A nanobody against an Acidobacteriota 3-oxoacyl-(acyl-carrier-protein) reductase

The starting design was a 122-residue nanobody that sat with all three CDRs against a patch of helices and loops on its target, the reductase.

Target sequence: MQNSPNKNALIFGGASGIGGATARIMIEQGARVTIADVRRPSGWADEAAQYVDCDVRDPEQVGNAVRCAAAQAPLDWLVYSTGIQHYGSVVSTPVEEYDLVQSINSRGAFLACRAAIPEMRNGGAIVLVSSVQALATQKGVAAYAASKGTLEALMRAMAVDHAKDNIRVNSVLPGTVDTPMVRSSAARFGGTDGLEQTLQQWGDSHPLGRVAHAEEIANLIAFLLSDKASFITGASYRVDGGLLAQLAVRL

Starting nanobody: QVQLQESGGGLVQAGGSLRLSCAASGSISSNNRMGWYRQAPGKEREFVATILWSGYANYADSVKGRFTISRDNAKNTVYLQMNSLKPEDTAVYYCAVGLGETEGGTGYVLYWGQGTQVTVSS

In silico complex, binder last:
């Protein structure tokens, strides 16, 4: 585990799930952490990190979160982990629901990076939390899959544009991760009483036979932010338990 | 477009109970969650509770164990049963409709109601 006592981190979506696990790792390493989210994190963060209430759809709230994070030192690390799940085909999805998904999952990342990059005056690193859904998809997640595909394109564009600023930009593409968002989805399909069985069934689709812990994704994020990843930029990293490495073949 | 109409607010003594209702007009899909927020005088609007189409509910810590959220999907109506009310529960309570399953059960609101006043006297 790296010691990071002089690093200044801002985590959008940092109150729970992958973002929360990432915040906990960075606090453990001695970094200064600001969490920007629409919900205050649980008590583990009350004295260890700064919380800023932030709706990523609002450029002024995003700007305020960045100003709070950069108030005492340049920003070193940015993580965009904010997201919502959505179910529907292109035909079945109301336009306003499509727009909301993009405004949070995609446009929010654009706004966060637009505000944060000027405050990364000594260089640094950015990680966008995408999904395996950006590369392959299941039925009925058109708006969600599109939003995660947008993150991949945005990641590459920013990596190229800001290499001159000594800023590296990468993405992580998780499979199924045990998070509040995934548990909410499991309750949707299996009911609240069948939640653990649904998670097991989803885990069975991965060659490793389980869903990931949020910390397993957060470990990769921490590595990509670190100086040990100094030649890594513009790259997409699957962390999916082998999910996309297999073929759907029956014998 | 969705319009939200709250009812059931009023004046109640500390320790009492109230039940809020909110009916949504217009199309509500299984992607929509419904919920309640509140705003006390001079304070920011704060999360109270949400409930997904499946019945999966989340609560703010300050109301956990005292408040219960439920929904009737056939009527597009959400309810908030508020028990053991305290003076600090005094606020305007807003019905909200949002989208998607989100981290932590709260999240982004598409539509707000007009609000209903709840006043808890000591």

Numbering is sequential along each chain, not by an antibody scheme. CDR1 hydrogen-bonded to the target's Tyr87, Glu97 and Arg188, while CDR2 leaned on the helix carrying Ser184. In CDR3, Leu99 lay against target His86, Glu97 and Leu100, Glu101 paired with target Arg188, and the following stretch reached target Ser16 and Arg39. All structures and binding changes here were predicted by a computational model, not measured. Each mutant was built on the best design so far, called the reference.

The predicted effect of E101M+G107Y was weaker binding. Binder Glu101 had made the salt bridge to target Arg188, which methionine cannot form, while Gly107 had only grazed target Val38. The mutant could not be placed reliably, so blaming the lost charge is an inference.

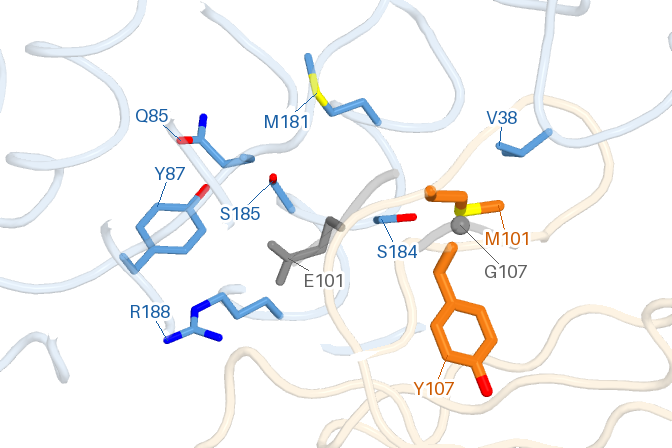
E101M+G107Y overlaid on the reference pose, with old side chains gray, new ones orange and target residues, including Val38, Ser184 and Arg188, blue. Here and below, any dashes link polar atoms that lie close in one sampled model; the description keeps to bonds found in a majority of the models.

Following E101M+G104D, the modelled complex showed impaired binding. Binder Gly104 had hydrogen-bonded through its backbone to target Arg39, and again no dependable pose emerged. Two setbacks sharing E101M cast suspicion on that change, though neither isolated it.

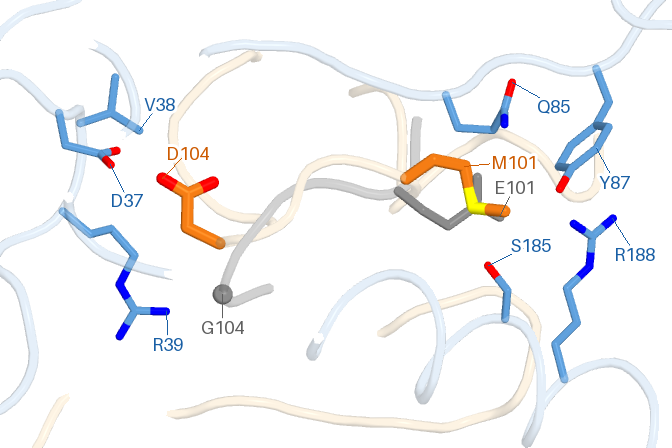
E101M+G104D, with target Arg39, Gln85 and Arg188.

Under G100H, computed affinity for the target went down. The binder's glycine had just brushed target Gln85, whereas histidine hydrogen-bonded to target Arg188. Elsewhere, binder Tyr56 and Thr106 lost their packing against target Ser184 and Arg39, respectively, suggesting that fitting a side chain here disturbed the wider interface.

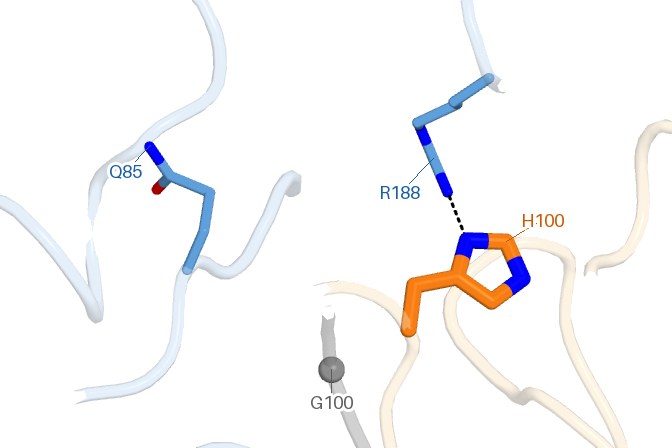
G100H, with target Gln85 and Arg188.

As for W53S+L110G, it was predicted to bind about the same. Neither tryptophan nor serine at binder position 53 made a lasting contact. Gly110 gave up the leucine's packing against target Leu100, and binder Thr106 came off target Arg39, apparently at little net cost. The starting design remained the reference.

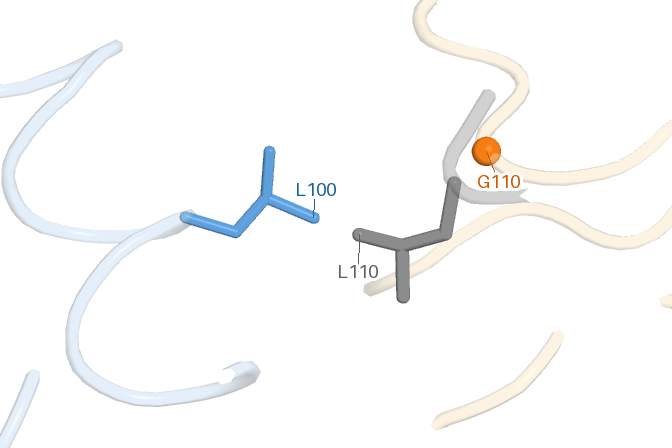
L110G, with target Leu100.

The expected effect of E103N+L110W was much weaker binding. Binder Glu103 had hydrogen-bonded to target Ser16 and the Gly17 backbone, and Leu110 had rested on target Leu100. Tryptophan may have been too bulky, but without a trustworthy pose the contacts could not explain the loss.

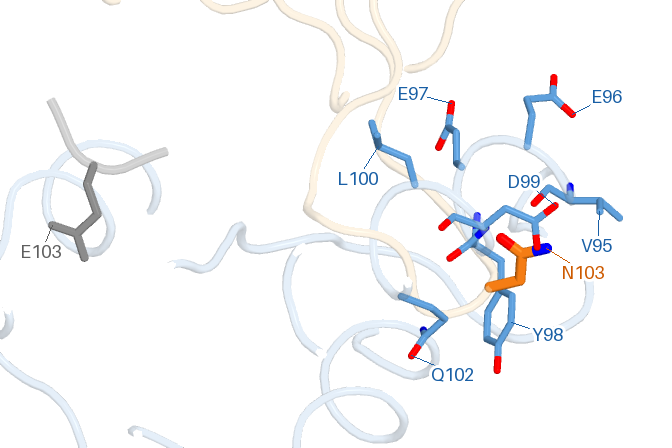
E103N overlaid on the reference pose, with target Glu96, Glu97 and Leu100.

Following S30R+G100N, predicted binding was severely impaired. Binder Ser30 had hydrogen-bonded to target Arg188, and Gly100 had lain beside target Gln85. The mutant's placement was uncertain. An arginine near target Arg188 could be repelled, and asparagine, like histidine before it, may not fit where the loop had glycine.

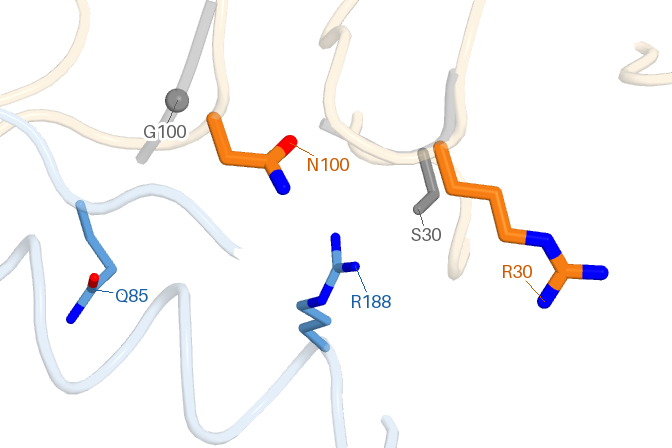
S30R+G100N, with target Gln85 and Arg188.

Under S54W+L99M, modelled affinity held steady. Binder Trp54 packed against target Ala187 and Arg188, which serine had hardly reached, and Met99 kept the leucine's partners. Other contacts appeared, including binder Phe47 against target Arg39, but binder Ser29 and Ser30 lost their hydrogen bonds. Gains and losses may have cancelled, and neither change was kept.

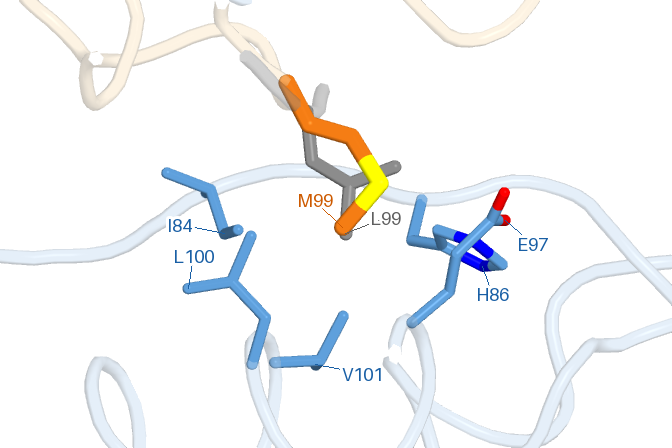
L99M, with target His86, Glu97 and Leu100.

The G104D+Y108V mutant was predicted to bind better. Binder Asp104 made a salt bridge with target Arg39, where glycine had offered a backbone hydrogen bond. Tyr108 had spread across target Val38, Asp55, Val56, Arg57, Thr82 and Ile104; the smaller valine settled instead on the hydrophobic target pair Ile84 and Leu100. CDR1 lost some contacts, although binder Arg33 gained a hydrogen bond to target Ser184 while coming close to the like charge of target Arg188. Either change could have supplied the gain, and this mutant became the reference.

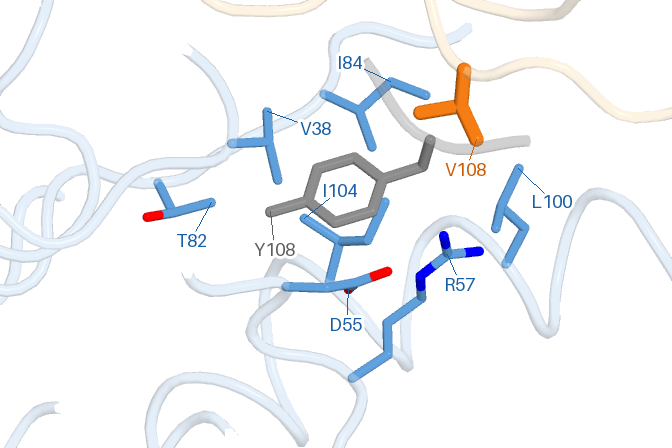
Y108V, with target Val38, Arg57, Ile84, Leu100 and Ile104.

The computed effect of S54T+L110R was stronger binding. In the new reference, binder Ser54 hydrogen-bonded to the backbone of target Ala187. Threonine, with its extra methyl group, kept that bond and added packing against target Arg188 and Gly191. Binder Leu110 had by now only skimmed target Leu100, and arginine made similarly faint contact there and with target Glu96, though its charge may suit that acidic helix. Binder Trp53 also came to rest on target Arg188. Both changes were carried forward, their separate shares unknown.

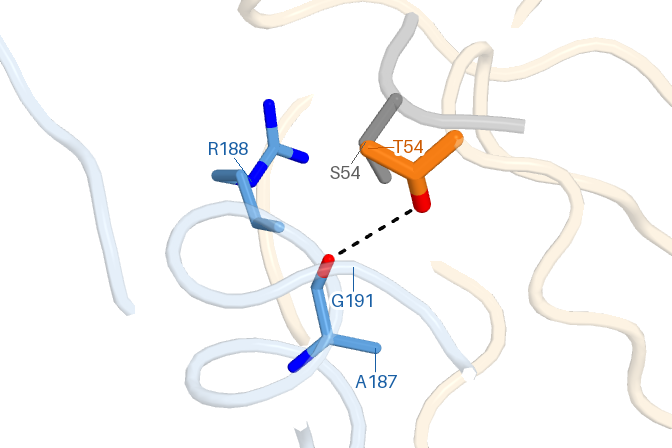
S54T, with target Ala187, Arg188 and Gly191.

Following W53S, the complex showed improved binding in the prediction. Serine gave up the tryptophan's packing against target Arg188 and found no steady partner. However, the backbone of binder Asn32 now hydrogen-bonded to that arginine, and binder Glu101 packed against target Met181. Removing the large ring perhaps let its neighbours seat better. The same change had brought no net gain alongside L110G in the starting design, so context seemed to matter. This became the reference.

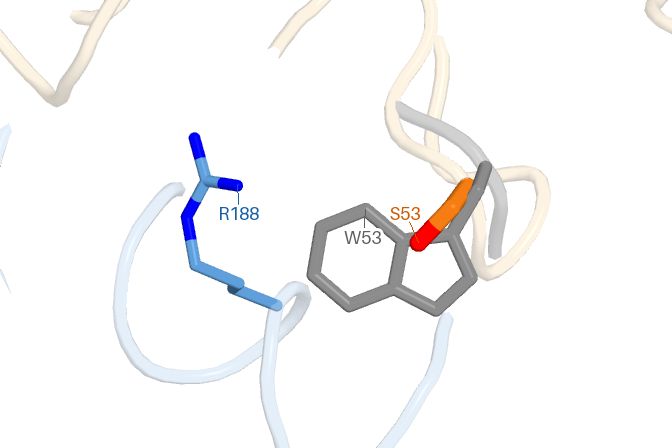
W53S, with target Arg188.

Under L99R+D104R, predicted affinity fell steeply. No reliable pose was found, but the old contacts suggested two problems. Binder Leu99 had packed against target His86, Glu97 and Leu100, where a long charged side chain might fit poorly, and replacing Asp104 put a positive charge where an acid had paired with target Arg39.

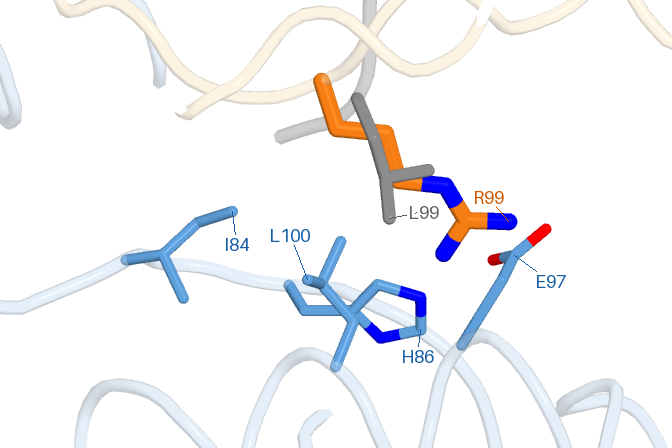
L99R overlaid on the reference pose, with target Ile84, His86, Glu97 and Leu100.

With E103S, the nanobody was expected to bind about as well as the reference. Binder Glu103 had by this stage been packing against target Met181 and sharing a backbone hydrogen bond with it. Serine hydrogen-bonded to target Ser16 instead. The exchange looked even, implying that the charge was dispensable, and it was not adopted.

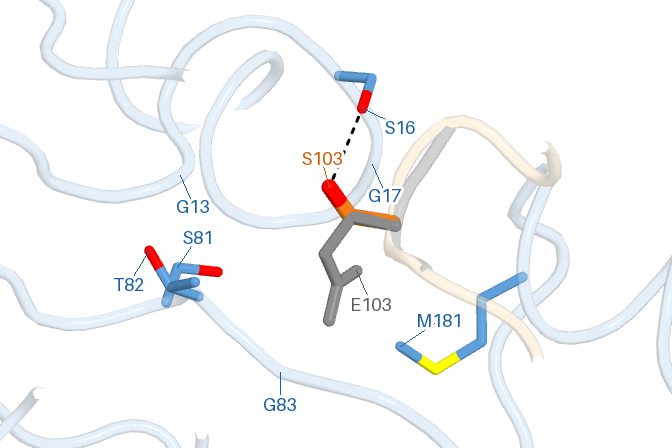
E103S, with target Ser16, Gly17 and Met181.

The modelled effect of S30L+E103L was far weaker binding. Binder Ser30 had only lightly touched target Arg188, while Glu103 had engaged target Met181. Leucine might be too large or too nonpolar at either site, but with no credible pose the cause stayed open.

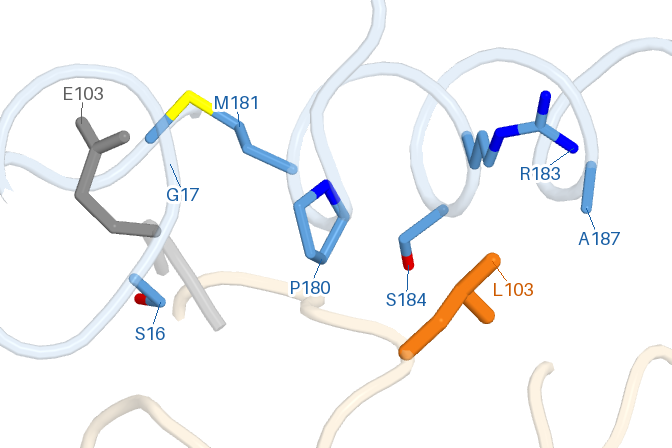
E103L overlaid on the reference pose, with target Ser16, Met181 and Ser184.

Following D104S+T106S, computed binding was greatly impaired. Binder Ser104 still touched target Arg39 and hydrogen-bonded to it through the backbone, but the salt bridge was gone, and Ser106 lost the threonine's hydrogen bond to the same arginine. Contacts with target His86, Tyr87 and Met181 also dropped away, as though the grip on Arg39 had steadied the rest of the interface.

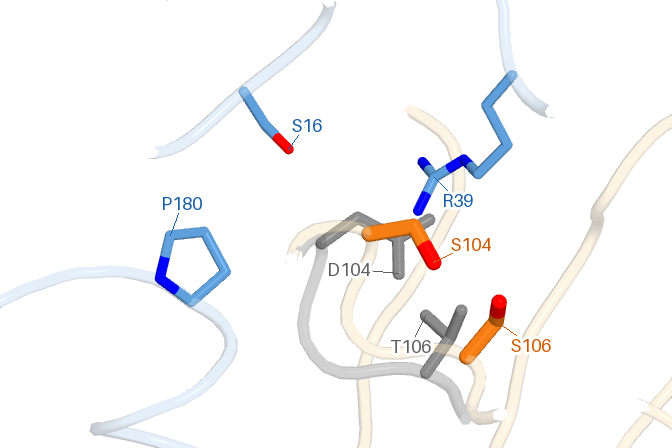
D104S+T106S, with target Ser16, Arg39 and Pro180.

The best design overall carried W53S+S54T+G104D+Y108V+L110R and was predicted to bind far better than the start. Its interface was confidently modelled, and in it binder Arg110 formed a salt bridge with target Glu97.

Final nanobody: QVQLQESGGGLVQAGGSLRLSCAASGSISSNNRMGWYRQAPGKEREFVATILSTGYANYADSVKGRFTISRDNAKNTVYLQMNSLKPEDTAVYYCAVGLGETEDGTGVVRYWGQGTQVTVSS

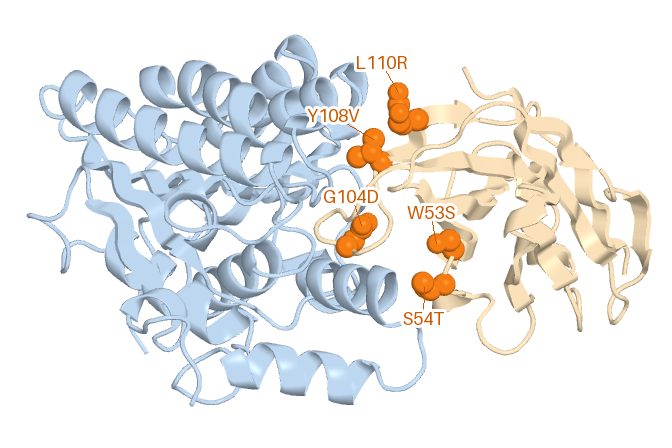
The whole final complex, with the target pale blue, the binder pale orange and side chains that differ from the start as orange spheres.

The predictions favored a binder that met two target arginines with acids: Glu101 for target Arg188, and Asp104, supported by Thr106, for target Arg39. They favored hydrophobic side chains at binder positions 99 (leucine or methionine) and 108 (valine), covering the target's Ile84, His86 and Leu100. In CDR2 they preferred a small residue at 53 and threonine at 54, against the target helix ending at Arg188. Binder position 110 accommodated arginine near target Glu97, and 103 accepted glutamate or serine. They argued against replacing binder Gly100 and, less certainly because the changes came in pairs, against removing the acids at 101 and 104, putting a charge at 99 or enlarging Ser30.